Design review of an antibody Fv against a Halobacteriales polyketide cyclase family protein

The target is a polyketide cyclase / dehydrase and lipid transport protein from Halobacteriales.

Target sequence: MRTVEVSRFVAAPPAAVGNAVTAESLVAFEGTFSVRDVEEREGEWLVAASARGLDASFRVTETDAGWRVEQAGGAGPFETLTTEVSWRAENEGARVTATSTVSLGLPIAAVTDRIAAWKRRGELERFLDALADAV

Starting Fv, with heavy chain (HC) and light chain (LC) each numbered sequentially: VH: QVQLQQSGPELVRPGASVKISCKASGYISTILAINWVKQRPGQGLEWIGWIITGLDITKYNEKFKGKATLTVDKSSSTAFMQLSSLTSEDSAVYFCATQHYYALRYWGQGTTVTVSS VL: DIVMTQAAFSNPVTLGTSASISCRSSKSLLDSNGNNRLYWYLQRPGQSPQLLIYRASDRVSGVPDRFSGSGSGTDFALRISRVEAEDVGVYYCGQSLDSVTTFGTGTKLELK

Modelled complex:
């Protein structure tokens, strides 16, 4: 299991960042999955997504500092995938931070999870870039 | 999800070699662990080994060292298993499967190898 | 090597009743994260094996909730409530500790 963190300054107020970060954008902005459906239930959002015939499901909940996204158990390519996104005011904009913990459930996890973490870093960078473009 | 398509049945003579293929399609990550499993007629499942496609790393069941050789062609997302010095004990159905959650989640349809004189 | 032990047959069951299949490992299957590296597979006649349960008790997406796994460490069970005709086949437990896979010998589920 490996953890990766990225952050970026966004030239928009924290409120604008907060409006652009949704259950849909948290999944779609990474650029891996297309969102097929978003269902709100009991204080959380269930996001159904797909990529080239792979179906995945994500559970999205609000946190004090932002949002938490987890792959639903048995519904996706990872053994474990948890992402937290938060932001704070910085200068005349916002600092947005994304932190992801990942495990693939493959042999030689010390190596394979490190490769997955490297790929997660790229996905989180795409998320932050898309967020910056959307505000 | 991931689909695995294996090559067709093989009828071979004792002492020969055979190479069977397993092509992955659907969502293909940079790395997959392709496992191979043997099942003789009326028998249970026997794990042969795995290959990690992105890393070209293999692990074999000790029983199959020297018998099975696992390879991959990255450009076509195809894994191969070669069986050498075939005997009647090698007559079986051979499955490939991808590893997810450390389990064998997606399975090929199987390839029947028949070794006969 | 880890040895996985299963009985060759379950008692024959009537449709709509429950069945239970046991699996025992020669070594604890708990990994360093507290997860049991124990899996259940069904092989229906003439078909490839199908994963039903991972981590001893977690159902794979699309597996009916009448399948439930239990146990920890060395002793595990798969319970099938309200057995249906398509549940007939051979059930294998499997383990994946230490980057090696070992299967049990299989338990055949039969209808009365």
């Amino acid at each position: 299991m490996r953890t990766v963190e990225v952050s970026r300054f966004v030239a928009a107020p924290p409120a604008a960042v907060g409006n652009a970060v949704t259950a849909e954008s948290l999944v779609a902005f990474e650029g891996t999955f297309s969102v097929r459906d978003v269902e709100e239930r009991e204080g959380e959002w269930l996001v159904a997504a797909s990529a080239r015939g792979l179906d995945a499901s994500f559970r999205v909940t609000e946190t004090d500092a932002g949002w938490r996204v987890e792959q639903a158990g048995g519904a996706g390519p990872f053994e474990t995938l948890t992402t937290e996104v938060s932001w704070r005011a910085e200068n005349e904009g916002a600092r947005v931070t994304a932190t992801s913990t990942v495990s693939l459930g493959l042999p030689i996890a010390a190596v394979t999870d490190r490769i997955a973490a490297w790929k997660r870093r790229g996905e989180l960078e795409r998320f932050l870039d898309a967020l910056a473009d959307a505000v | 999800q991931v689909q695995l398509q294996q090559s067709g049945p093989e009828l071979v003579r004792p002492g020969a070699s055979v190479k069977i293929s397993c092509k992955a399609s659907g969502y293909i990550s940079t790395i997959l662990a392709i496992n191979w499993v043997k099942q003789r007629p009326g028998q249970g499942l026997e794990w042969i080994g795995w290959i990690i496609t992105g890393l070209d790393i293999t692990k074999y069941n000790e029983k199959f060292k020297g018998k099975a050789t696992l390879t991959v062609d990255k450009s076509s997302s195809t894994a191969f298993m070669q069986l050498s010095s075939l005997t009647s004990e090698d007559s079986a159905v051979y499955f490939c499967a991808t590893q997810h959650y450390y389990a064998l989640r997606y399975w090929g349809q199987g390839t029947t190898v028949t070794v006969s004189s | 090597d880890i040895v996985m032990t299963q009985a060759a047959f379950s008692n024959p069951v009537t449709l709509g009743t429950s069945a239970s299949i046991s699996c025992r490992s020669s070594k604890s299957l708990l990994d360093s994260n507290g997860n049991n590296r124990l899996y259940w597979y069904l092989q229906r006649p003439g078909q490839s094996p199908q994963l039903l349960i991972y981590r001893a008790s977690d159902r794979v997406s699309g597996v009916p909730d009448r399948f439930s796994g239990s146990g920890s460490g060395t002793d595990f069970a798969l319970r099938i409530s309200r057995v249906e005709a398509e549940d007939v086949g051979v059930y294998y437990c499997g383990q994946s500790l230490d980057s090696v896979t070992t299967f049990g010998t299989g338990t055949k589920l039969e209808l009365k």

Nothing here is measured; all structures and outcomes are computed predictions.

The first round makes HC Gln99Ile in CDR-H3, and the interface with the target is plausibly less stable. Glutamine rests against target Pro107, and isoleucine keeps that contact while adding target Leu106. Elsewhere, however, CDR-H1 contacts shift and LC Arg55 loses its salt bridge to target Glu79. The branched side chain may gain local packing at the expense of the overall fit. The starting design remains the running best.

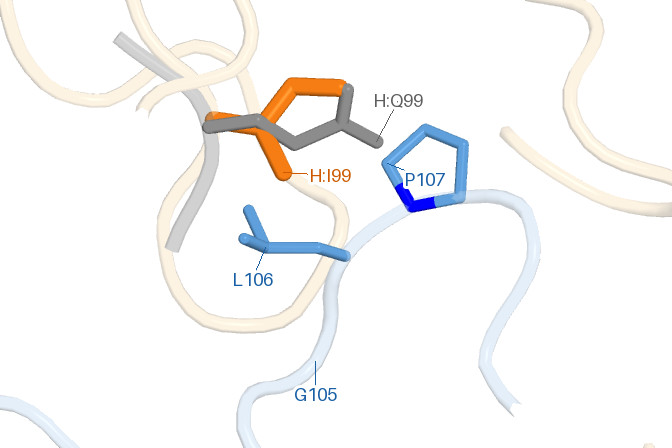
HC Gln99Ile beside target Leu106 and Pro107, with the old side chain gray, the new one orange and target residues blue. Throughout, dashed lines are the polar contacts of just the one model drawn; a bond that most other predictions lack is treated as absent in the text.

If HC Ile31Leu were made in CDR-H1, binding would probably be about the same. Isoleucine lies against target Leu104, Leu106, Thr112 and Ile115, whereas leucine keeps only Thr112 and Ile115. The contacts do not explain why this smaller footprint is tolerated, and the edit is not kept.

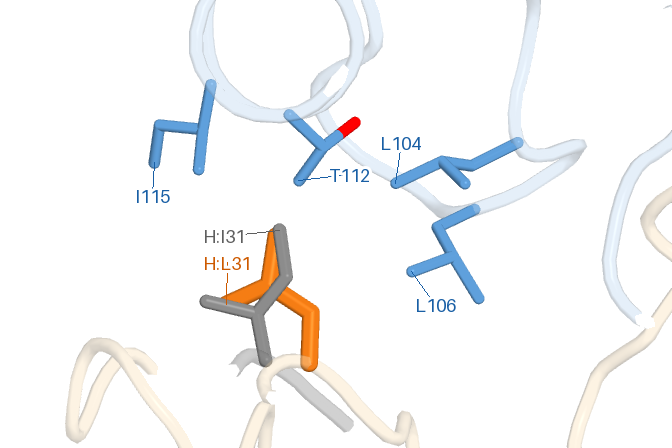
HC Ile31Leu with target Leu104, Leu106, Thr112 and Ile115.

In the LC Ser61Ala variant, the binder's predicted hold on the target is essentially unchanged. This CDR-L2 serine only grazes target Gly74, while alanine forms a main-chain hydrogen bond with it. The hydroxyl appears dispensable, but the new bond brings no clear benefit, so serine stays.

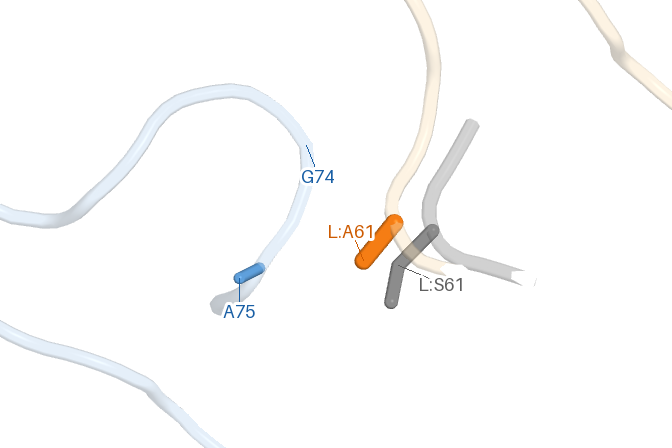
LC Ser61Ala near target Gly74 and Ala75.

The interface after HC Tyr102Thr, in CDR-H3, is plausibly less stable. Both residues make a backbone hydrogen bond to target Gly105, but threonine gives up tyrosine's packing against target Glu79 and Leu106, and the LC Arg55 salt bridge also goes. A short side chain probably cannot span the surface that the ring covers. Tyrosine is retained.

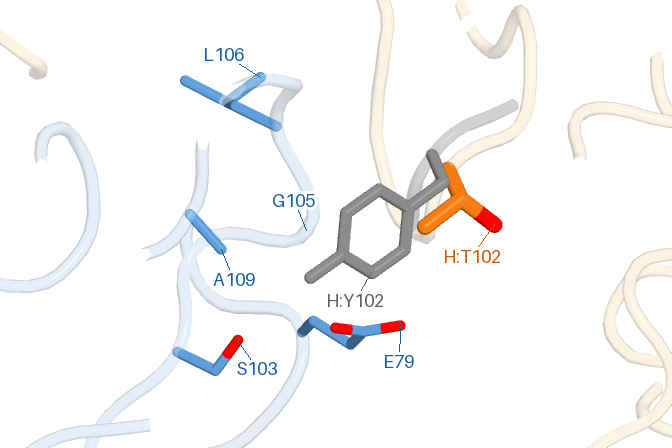
HC Tyr102Thr with target Glu79, Gly105 and Leu106.

If HC Ile52Thr were made in CDR-H2, binding would probably be severely compromised. Isoleucine sits against target Pro107, and with threonine the Fv cannot be placed reliably on the target. There are no new contacts to inspect, but a smaller, polar side chain plausibly makes a poor partner for the nonpolar proline ring. The edit is dropped.

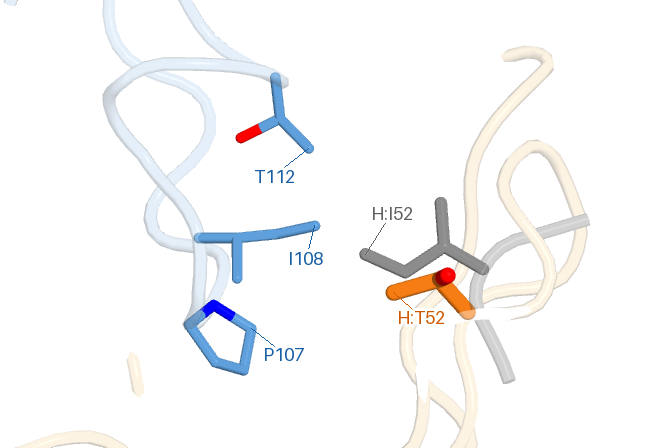
HC Ile52Thr near target Pro107, Ile108 and Thr112.

In the HC Gln99Gly variant, the modelled hold is far weaker. Glycine removes the side chain that meets target Pro107, and no dependable arrangement of the complex emerges. It may leave a cavity or loosen CDR-H3. Glutamine stays, and since isoleucine also fares worse, its particular shape or polarity may matter beyond simply filling space.

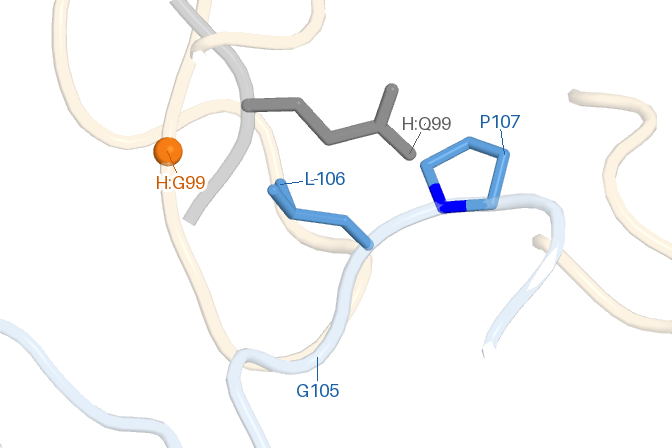
HC Gln99Gly beside target Gly105, Leu106 and Pro107.

The next round makes LC Ser99Asp in CDR-L3, and the interface is plausibly more stable. Serine only brushes target Pro107 and Ile108, whereas aspartate packs against the proline and hydrogen bonds to the Ile108 backbone. A carboxylate is a good acceptor for a backbone NH, so it may help anchor this target loop. HC Ile52 also reaches target Ile108, and some CDR-H1 contacts rearrange. This variant becomes the running best.

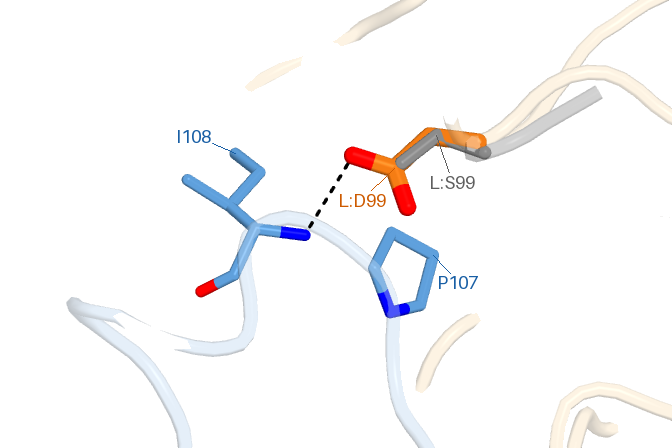
LC Ser99Asp with target Pro107 and Ile108.

If HC His100Gln and HC Tyr101Asn were added together in CDR-H3, binding would probably be little affected. Glutamine keeps histidine's hydrogen bond to the backbone of target Gly76, adds one to target Ala75 and lies against target Pro77. Asparagine preserves tyrosine's bond to target Gly74 and its contact with target Glu79, but no longer packs against the glycine. LC Asp31 also comes close to target Glu79, where repulsion may offset the gains. The pair is not adopted.

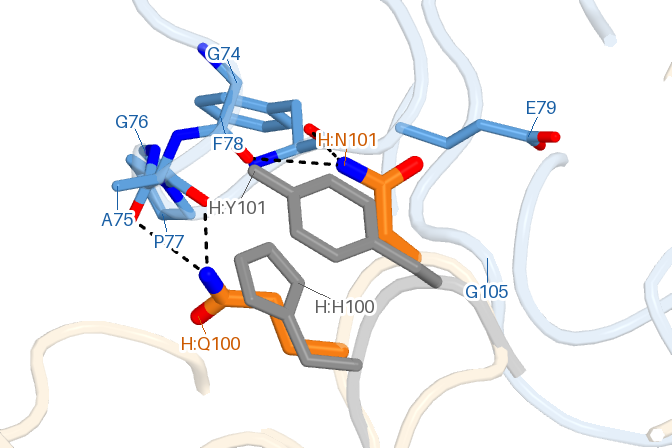
HC His100Gln and HC Tyr101Asn along target Gly74 to Glu79.

In the HC Trp50Ile variant, the binder's hold is expected to be far weaker. This CDR-H2 tryptophan covers target Pro107 and Ile108, and the isoleucine variant yields no trustworthy model of the complex. The broad indole probably offers the loop a platform that a smaller aliphatic group cannot. Tryptophan stays.

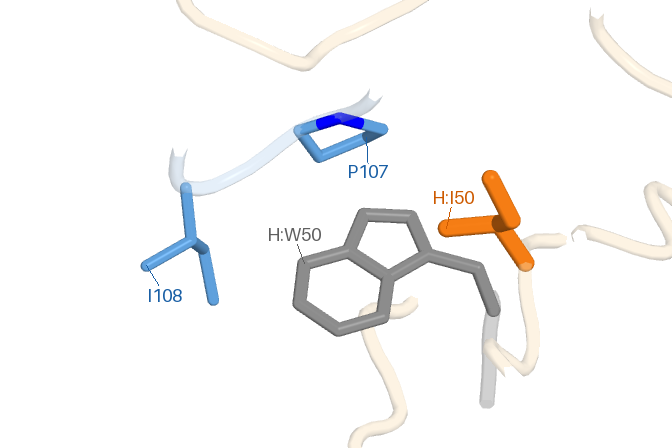
HC Trp50Ile beside target Pro107 and Ile108.

The interface after HC His100Val and LC Arg55Asn is plausibly as stable as before. Valine cannot make histidine's side-chain hydrogen bond to target Gly76, and the CDR-L2 asparagine loses the salt bridge to target Glu79 without finding another lasting contact. HC Ile31 regains target Ile115, which may compensate, but neither polar interaction seems essential. The running best is unchanged.

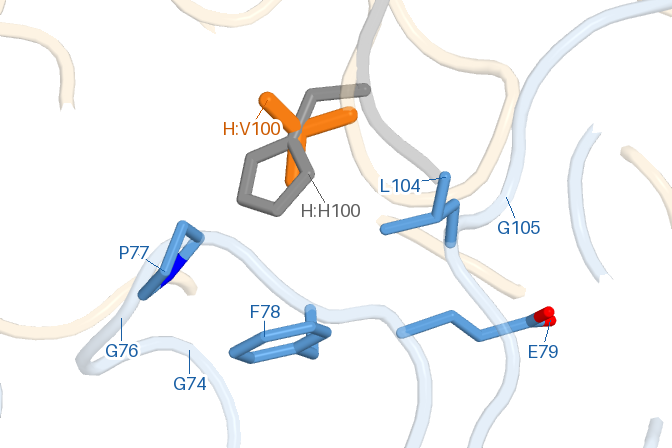
HC His100Val near target Gly76, Pro77 and Gly105.

If HC Tyr101Asn and LC Asp98Asn were made together, binding would probably be improved. Where tyrosine hydrogen bonds only to target Gly74, HC Asn101 bonds to the backbone of target Gly74, Gly76 and Phe78, packs against target Phe78 and Glu79, and pairs its main chain with that of target Leu104. HC Tyr102 gains a hydrogen bond to target Glu79 while leaving target Leu106. A compact amide, able to donate and accept, plausibly suits this exposed backbone.

LC residue 98, in CDR-L3, has no persistent target contact before or after, though removing its charge could act indirectly. Since HC Tyr101Asn brings no gain when paired with HC His100Gln, it cannot take sole credit. Both edits of this round join the running best.

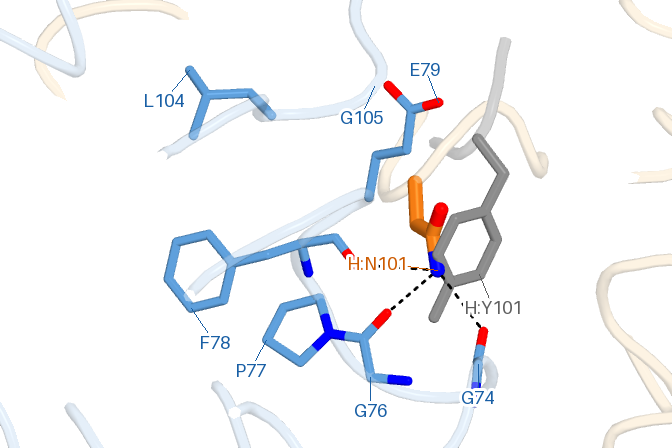
HC Tyr101Asn with target Gly74, Gly76, Phe78, Glu79 and Leu104.

In the variant with HC Tyr27Val and LC Asp58Glu, the predicted hold is weaker. In CDR-H1, tyrosine rests on target Leu54, while valine merely skims target Arg52. In CDR-L2, aspartate fits against target Gly74 and Ala75, while the longer glutamate finds no settled contact. Either loss could be responsible, and neither edit is kept.

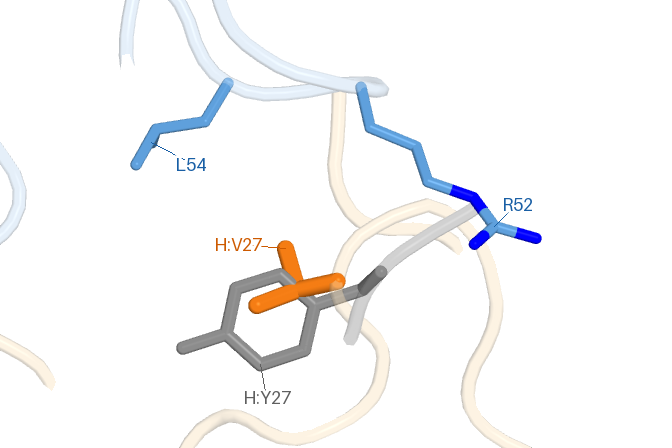
HC Tyr27Val near target Arg52 and Leu54.

The interface after HC Ile28Trp and HC Trp50Leu is plausibly much less stable. HC residue 28, in CDR-H1, goes from marginal contact with target Arg52 to none that lasts. HC Leu50 retains target Pro107 but loses Ile108, and CDR-H3 sheds hydrogen bonds to target Gly76, Leu104 and Glu79. The resemblance to HC Trp50Ile points to the missing indole at position 50, although the other edit may contribute. Both are discarded.

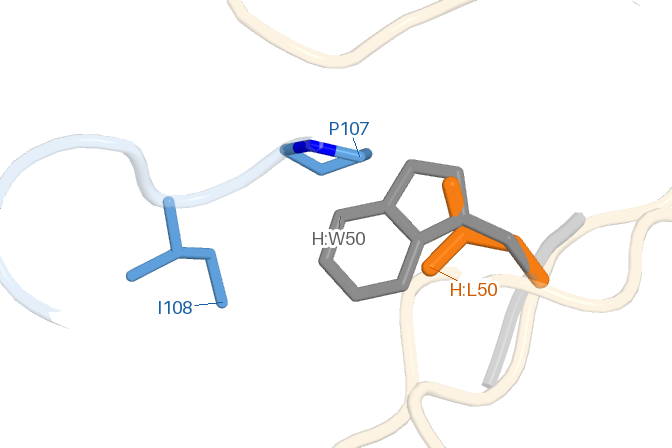
HC Trp50Leu with target Pro107 and Ile108.

If LC Asp99Pro were made, binding would probably be badly compromised. The hydrogen bond to the target Ile108 backbone disappears, and contact with target Pro107 becomes faint. HC Ala33 also loses target Pro107, and HC Ile52 loses target Ile108. Proline has no side-chain acceptor and restricts the backbone, either of which could unseat the target loop. Aspartate is retained.

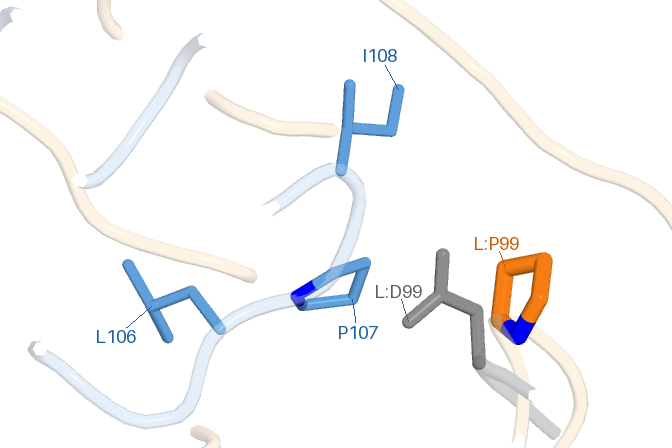
LC Asp99Pro beside target Leu106, Pro107 and Ile108.

In the variant with HC Asn101Tyr and LC Asp58Asn, the computed hold is weaker. Tyrosine keeps the hydrogen bond to target Gly74 but forfeits those to target Gly76, Phe78 and Leu104, while LC Asn58 loses aspartate's contact with target Gly74 and Ala75. The LC Arg55 salt bridge forms again without making up the difference. This fits a preference for asparagine at HC 101, but the edits cannot be separated, and neither is carried forward.

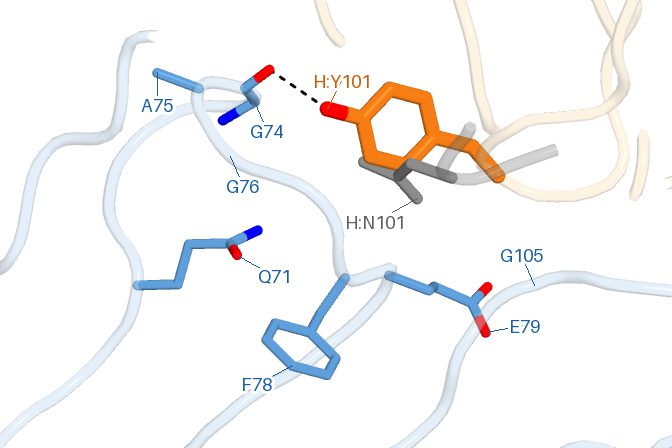
HC Asn101Tyr with target Gly74, Gly76, Phe78 and Glu79.

The best design overall carries LC Ser99Asp, LC Asp98Asn and HC Tyr101Asn. It is predicted to bind far better than the start, with moderate confidence in the modelled interface.

Final sequence: VH: QVQLQQSGPELVRPGASVKISCKASGYISTILAINWVKQRPGQGLEWIGWIITGLDITKYNEKFKGKATLTVDKSSSTAFMQLSSLTSEDSAVYFCATQHNYALRYWGQGTTVTVSS VL: DIVMTQAAFSNPVTLGTSASISCRSSKSLLDSNGNNRLYWYLQRPGQSPQLLIYRASDRVSGVPDRFSGSGSGTDFALRISRVEAEDVGVYYCGQSLNDVTTFGTGTKLELK

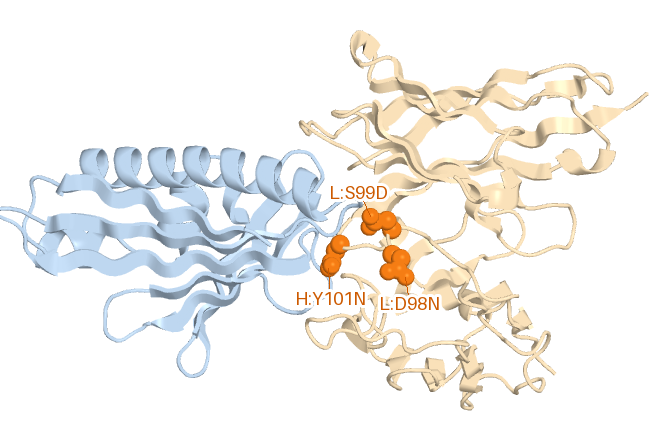
The final complex, with the target pale blue, the binder pale orange and side chains that differ from the start as orange spheres.

The predictions favor a binder that closely surrounds target Pro107 and Ile108, with a broad aromatic at HC 50, a hydrophobic isoleucine at HC 52, glutamine at HC 99 and a hydrogen bond acceptor such as aspartate at LC 99. Along target Gly74 to Glu79, they favor a small amide at HC 101, in company with LC Asn98, and tyrosine's reach at HC 102. HC Tyr27 and LC Asp58 are worth preserving, though that evidence comes only from paired edits.

HC 31, HC 100, LC 55 and LC 61 tolerate the substitutions tried, and the salt bridge to target Glu79 appears optional. The predictions argue most strongly against shrinking the HC side chains around target Pro107 or placing proline at LC 99.